# Shaping a nanobody against YtcD

The target was YtcD, a putative bacterial HTH-type transcriptional regulator.

Target sequence: MTQQERSMFNCPVEATLSLIGGKYKPIILWHLIKEPLHYMELQRLIPGATPKMLSQQLRGLETSGMISREVIPEKPPRTIYSLTEFGTSIIPVLDVMCTWGTDYLNGLNVKTPCQKQERG

Starting nanobody, numbered sequentially along the chain: QVQLQESGGGLVQTGGSLRLSCKASGRPIIRYVMAWSRQAPGKQREFVASISPSGIITYYSGSVKGRFTVSRDNAKETVYLQMNDLKPEDSAVYYCAAGYPGGYQRSVEDYDYWGRGTQVTVSS

Structure prediction before any mutation:
């Protein structure tokens, strides 16, 4: 993010969206909370993303410093993604988004595959 | 992975107060929903309270709501349980737990990492 881009924000929410705005960026960050993931694992967790779109979103997160990318010299080579310290700091925001979304979906009687089941 | 150590248990009179602490190491607690559970002799472990990574979202079992307060300090890697108006029924080993975010997480089965526990005894 350039110095001029940083000075042009009208609202702190715009600054947040500049880092996590995009079709899949918050979803990628969400899945990385538990552990580092290989590219193909992220693709399986986000089946609605084309490979081109997933790669673009990952590059954006890497460029903004939210995630790090490591190439593992296997056969074939594998790319692993992790939250950086900066990326980890946004987990409270992702958590509130998830909680709000869970309440919203419960009001519609909808469950998603990513939710832990409520136990009675 | 994350390692949890509880402290602050002890003997206290009915109506008294006690504050438990849970110190974490190995991985930052900002990654987890943190929780307290308890187990009395001859009973199953039961959920007591939980607190989200942000500290904003908390849940309490009905038996402790209004008397217990869970809190966290992510910078100190510590979780607390303030227990007020204690009753003999609150006597148990109290365990700190950590689990990954998702859903409401109000069951002991939702947590992956556990401490060794601290004894709380409430005398009549």
């Amino acid at each position: 993010m350039t110095q001029q881009e940083r000075s042009m924000f009208n609202c702190p929410v715009e600054a947040t969206l500049s880092l996590i705005g995009g079709k899949y960026k918050p979803i990628i960050l969400w899945h990385l909370i538990k552990e580092p993931l290989h590219y193909m694992e992220l693709q399986r967790l986000i089946p609605g993303a084309t490979p081109k779109m997933l790669s673009q979103q990952l590059r954006g997160l890497e460029t903004s410093g939210m995630i790090s990318r490591e190439v593992i010299p296997e056969k074939p080579p594998r790319t692993i993604y992790s939250l950086t310290e900066f990326g980890t700091s946004i987990i409270p925001v992702l958590d509130v988004m998830c909680t709000w979304g869970t309440d919203y979906l419960n009001g519609l009687n909808v469950k998603t595959p990513c939710q832990k089941q409520e136990r009675g | 992975q994350v390692q949890l150590q509880e402290s602050g248990g002890g003997l206290v009179q009915t109506g008294g107060s006690l504050r438990l602490s849970c110190k974490a190491s190995g991985r930052p607690i900002i990654r987890y929903v943190m929780a307290w559970s308890r187990q009395a002799p001859g009973k199953q472990r039961e959920f007591v309270a939980s607190i989200s990574p942000s500290g904003i979202i908390t849940y309490y079992s009905g038996s402790v709501k209004g008397r217990f307060t869970v809190s966290r300090d992510n910078a100190k890697e510590t979780v607390y349980l303030q227990m007020n108006d204690l009753k003999p029924e609150d006597s148990a080993v109290y365990y700190c737990a950590a689990g990954y975010p998702g859903g409401y997480q109000r069951s002991v089965e939702d947590y992956d990492y556990w401490g060794r526990g601290t004894q709380v005894t409430v005398s009549s």

All structures and binding effects described here are computed predictions, not experimental measurements.

## CDR1 and the target's I33 and P92

The first design was I30E/R31M. In the nanobody's CDR1, I30 rested on target P92, while R31 lay against target I91 and hydrogen-bonded to the backbone of I33. Our model suggested that the pair severely hindered recognition, and it found no reliable bound pose. A charge on a hydrophobic patch or the lost hydrogen bond could be responsible. The starting sequence remained the parent, the best design so far.

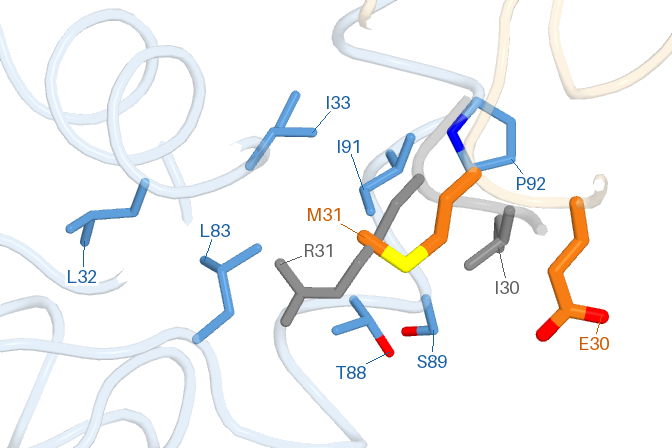
I30E/R31M near target I33, I91 and P92, with old side chains in gray, new ones in orange and target residues in blue. Only one of the repeated predictions is pictured each time, with dashes for its possible hydrogen bonds; the text follows the consensus of the predictions, so the two can differ.

## CDR3 and the edge of CDR2

P101L/Y104Q changed CDR3, where P101 touched target W30, and Y104 met target T102 and hydrogen-bonded to D103 and N106. In silico, affinity improved, and this design became the parent. Q104 made no lasting contact, but L101 reached target W30 and D95, and binder S54 gained hydrogen bonds to D95. Those gains may have outweighed the tyrosine's contacts.

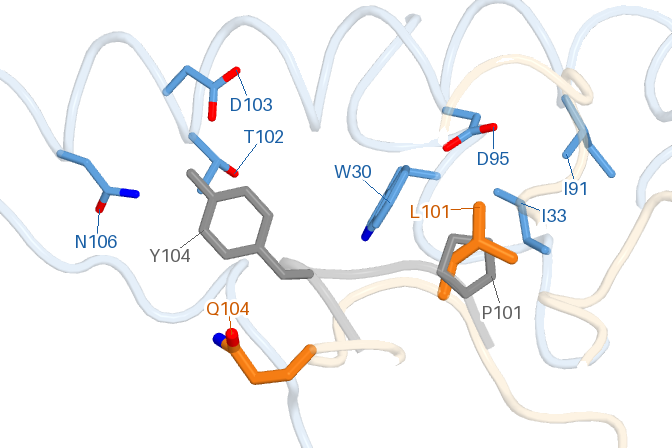
P101L/Y104Q with target W30, D95, T102, D103 and N106.

I57E replaced a CDR2 isoleucine that leaned on target T99. Engineered into the parent, it was predicted to leave binding about the same, and it was not kept. E57 still touched T99, although binder S52 and S54 lost their hydrogen bonds to target D95. Apparently neither the isoleucine nor those bonds were essential.

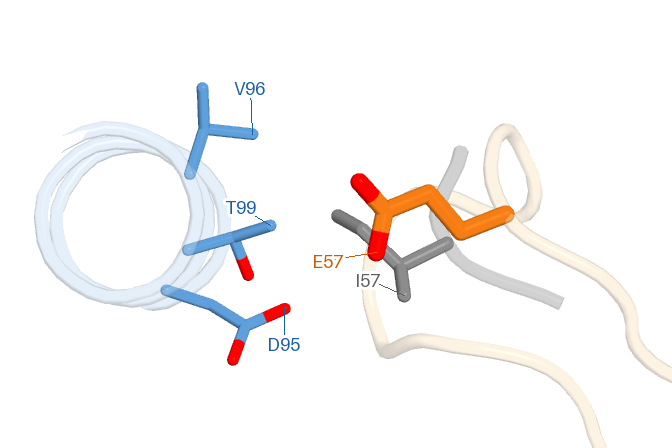
I57E beside target D95, V96 and T99.

I57M/G102F/Q105L altered the same T99 contact, along with G102, which grazed target W30, Q115 and Q117, and Q105, which had no steady partner. The modelled interface was plausibly less stable, so the parent stayed. M57 touched target D95 and T99, F102 met Q117, and L105 stayed free. Binder L101 lost its contact with D95, a possible cost that cannot be assigned to one replacement.

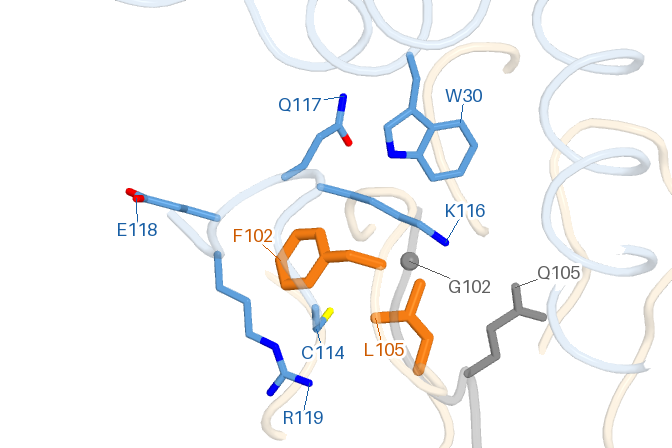
G102F/Q105L with target W30, K116, Q117 and E118.

## Around the target's D95 and W30

S54V replaced a CDR2 serine that sat against target P92 and hydrogen-bonded to D95 through both backbone and side chain. This variant was predicted to bind far more loosely and was dropped. No convincing pose emerged. Since I57E had shed the same hydrogen bonds harmlessly, valine's branched bulk may have been the greater problem.

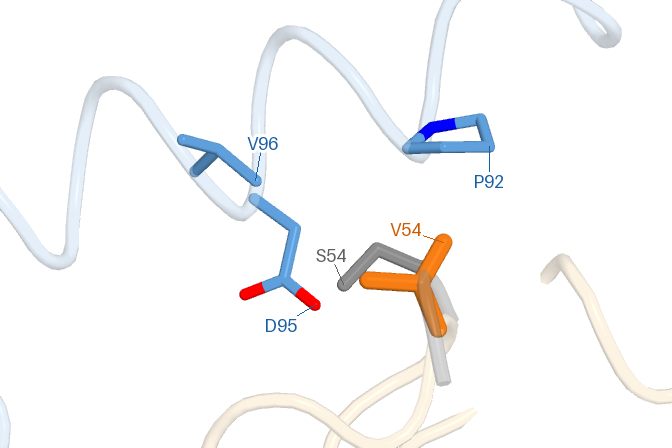
S54V beside target P92, D95 and V96.

In S52D/I56K/G102Y, the original S52 hydrogen-bonded to target D95, I56 brushed V96, and G102 skimmed W30, Q115 and Q117. The combination was a large predicted loss for binding, with no dependable pose, and was set aside. An aspartate facing target D95 could be repelled, though the other replacements may also have mattered.

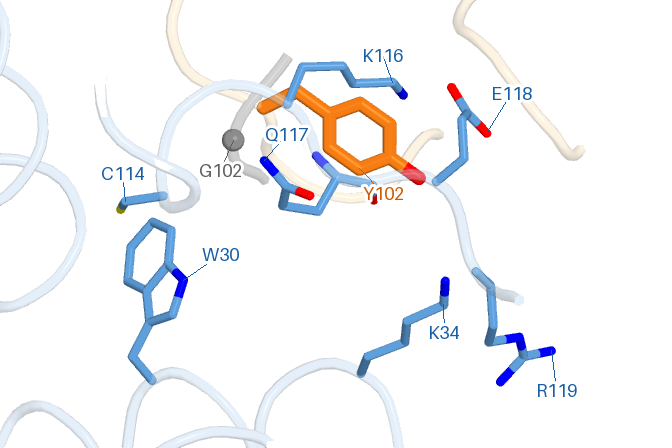
G102Y laid onto the parent's pose, near target W30, K34, Q117 and E118.

R27S/L101F changed an arginine that hydrogen-bonded to the backbone of target K34 and the leucine lying against target W30 and D95. Our model suggested that recognition suffered badly, and the parent stood. With no trustworthy pose, the effects of shortening one side chain and enlarging the other could not be separated.

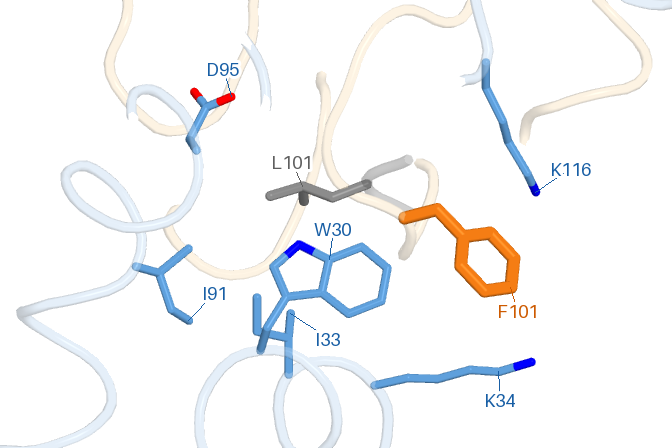
L101F among target W30, I33, I91 and D95.

I30L/L101Y/D110S revisited that leucine, together with I30, which covered target T88, I91 and P92, and D110, which had no stable contact. Computed affinity fell far below the parent's, and the design was discarded. The binder could not be placed reliably. Reshaping two hydrophobic contacts at once may have spoiled the fit.

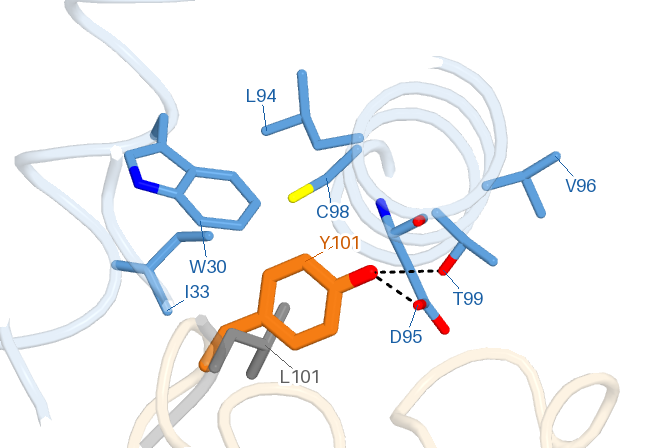
L101Y among target W30, I33, D95 and T99.

S54R returned to the serine nestled against target P92 and D95. Built into the parent, it was expected to loosen binding greatly and was not kept. Again there was no credible pose. That both valine and arginine fared poorly suggests that this position had little spare room.

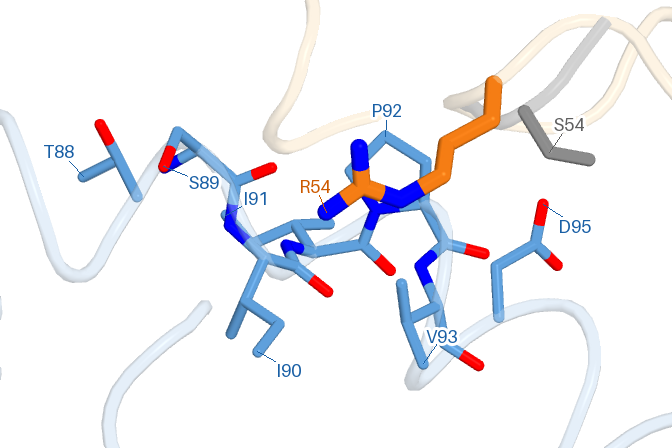
S54R laid onto the parent's pose, near target I91, P92 and D95.

S52R replaced the other serine that hydrogen-bonded to target D95. The resulting interface was plausibly more stable in the model, and this design became the parent. R52 formed a salt bridge with D95, and binder P53 gained contact with target P92, while S54 lost its P92 contact and D95 hydrogen bonds. Position 52 apparently offered the room and direction for arginine to pair with the carboxylate.

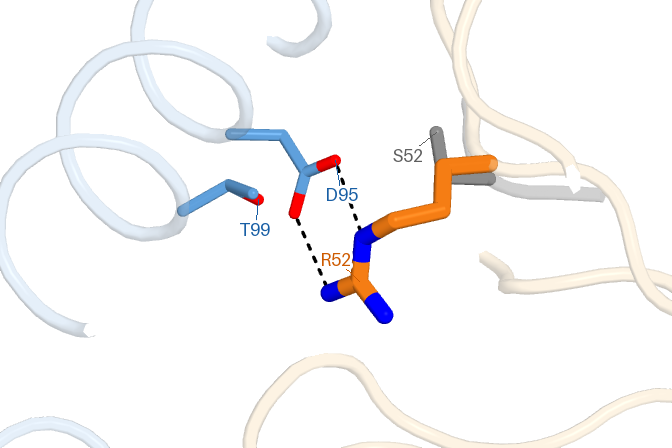
S52R with target D95 and T99.

## CDR3 and the target's W30, I33 and K34

Before P53A/I57A/L101F, binder P53 lay against target I91, P92 and D95, I57 grazed V96 and T99, and L101 touched W30, I33 and D95. This variant was predicted to bind more loosely and was not carried forward. F101 added target I91 to the leucine's partners, but A53 kept only P92, and A57 had no steady contact. The larger ring may not have made up for a thinner CDR2 surface.

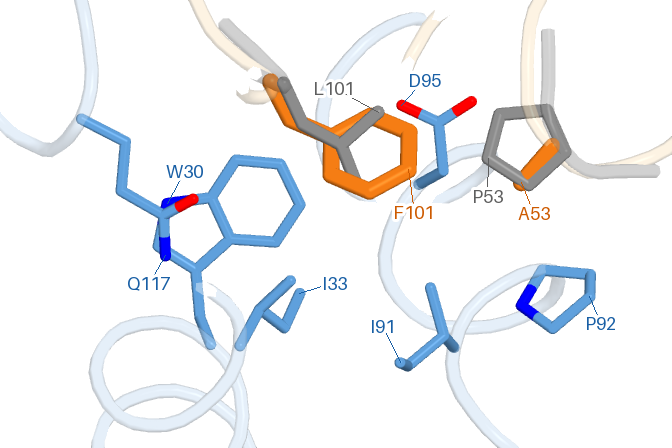
P53A/L101F with target W30, I33, I91, P92 and D95.

I57S/L101P/G102F changed the same I57 and L101, plus G102, which only brushed target W30. The trio was a predicted gain for binding and became the parent. S57 skimmed target T99, the restored P101 touched W30 and I33, and F102 spread across W30, I33, K34 and E118. Binder I30 and R52 also gained packing, while R27 lost a hydrogen bond to target I33 and P53 lost contact with P92.

The phenyl ring probably helped by covering the target's tryptophan and nearby aliphatic groups. Beside L101, in I57M/G102F/Q105L, it had met only target Q117. A neighboring proline may therefore have steered it into place, although no design isolated that effect.

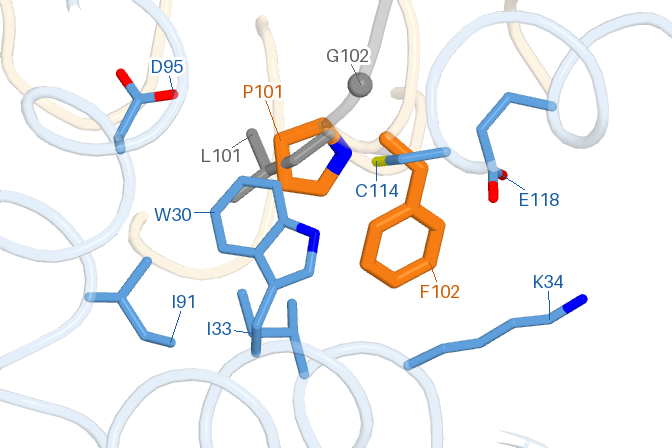
L101P/G102F with target W30, I33, K34 and E118.

## CDR2 and its neighboring loops

R52T replaced the arginine that lay along target D95 and T99 and formed a salt bridge with D95. Our model suggested that it strongly hindered recognition, so R52 stayed. T52 still hydrogen-bonded to D95, but a short, neutral side chain seemingly could not match arginine's charge and packing.

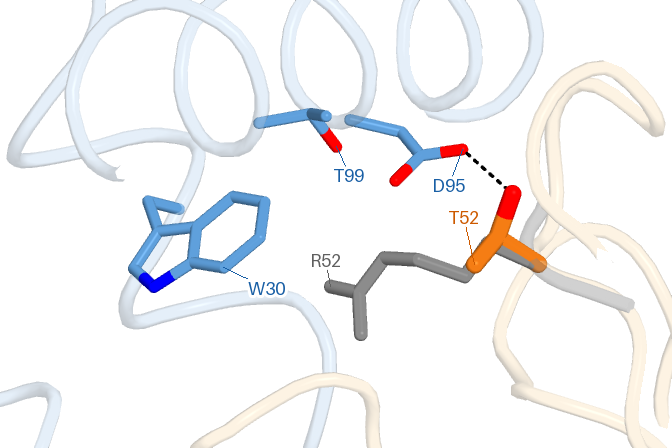
R52T with target W30, D95 and T99.

S54P/D110A changed S54, which in this parent touched target P92 and again hydrogen-bonded to D95, and D110, which only just reached target R119. In silico, affinity declined sharply, and the parent was retained. No reliable pose was found. Proline restricts the backbone and lacks an amide hydrogen, making it the likelier cause, though D110A was not tested alone.

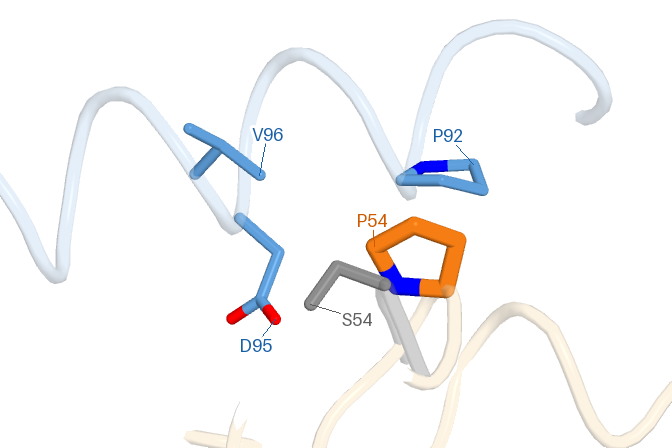
S54P laid onto the parent's pose, beside target P92, D95 and V96.

R52Y/Y100V/P101F replaced the arginine paired with target D95, a tyrosine resting on K34, and the proline against W30 and I33. Introduced into the parent, these replacements were predicted to loosen binding greatly and were rejected. The pose shifted: Y52 touched D95 without a salt bridge, V100 still met K34, F101 had no lasting partner, and binder I30 lost target T88 and S89. Both the missing charge and the altered CDR3 could have contributed.

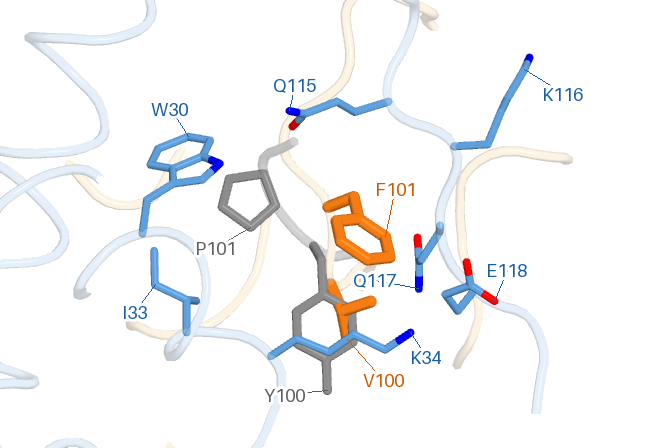
Y100V/P101F with target W30, I33 and K34.

R31E/R52F replaced two arginines: R31, hydrogen-bonded to target T88 and the I33 backbone, and R52, the partner of D95 and T99. The modelled interface was plausibly far less stable, and the parent stood. There was no dependable pose to inspect, but neither new side chain could be expected to supply arginine's positive charge or hydrogen-bond donors.

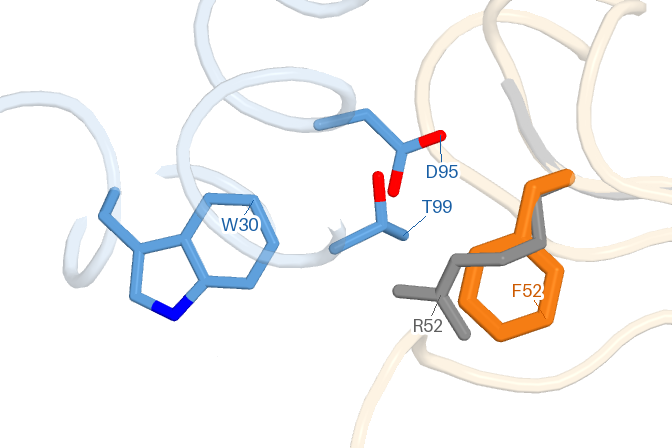
R52F laid onto the parent's pose, near target W30, D95 and T99.

## The whole interface

The best design carried S52R/I57S/G102F/Y104Q, with position 101 back at its original proline. It was predicted to bind far better than the starting nanobody, through a confidently modelled interface.

Final sequence: QVQLQESGGGLVQTGGSLRLSCKASGRPIIRYVMAWSRQAPGKQREFVASIRPSGISTYYSGSVKGRFTVSRDNAKETVYLQMNDLKPEDSAVYYCAAGYPFGQQRSVEDYDYWGRGTQVTVSS

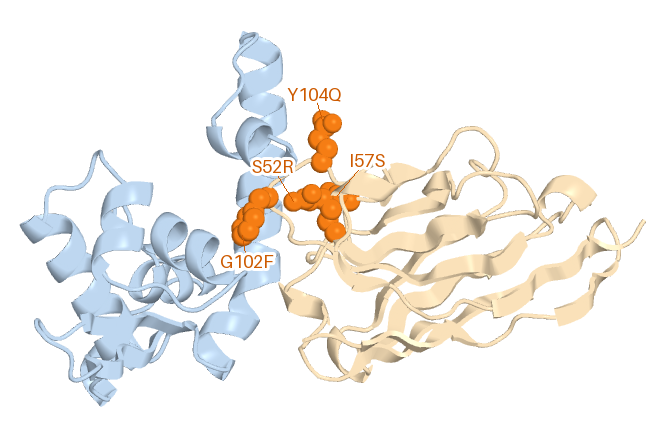
The final complex, with the target in pale blue, the binder in pale orange and side chains that differ from the start as orange spheres.

Against YtcD, the predictions favored an arginine at binder position 52 to pair with target D95, supported by P53 and a small serine at 54. In CDR1, they favored keeping hydrophobic I30 on the target's T88–P92 patch, with R27 and R31 donating hydrogen bonds to the backbone of target K34 and I33. In CDR3, they favored a compact proline at 101 between aromatic Y100 and F102, together covering target W30, I33 and K34. The CDR1 and CDR3 preferences are less certain because they came from combined replacements. Binder position 57 appeared tolerant, and Y104 was dispensable.

The predictions argued against giving up the arginine at 52 or putting a larger side chain at 54. Every design with an acid at 30, 31 or 52, or an aromatic ring at 101, was also predicted to bind worse, though each carried other replacements too.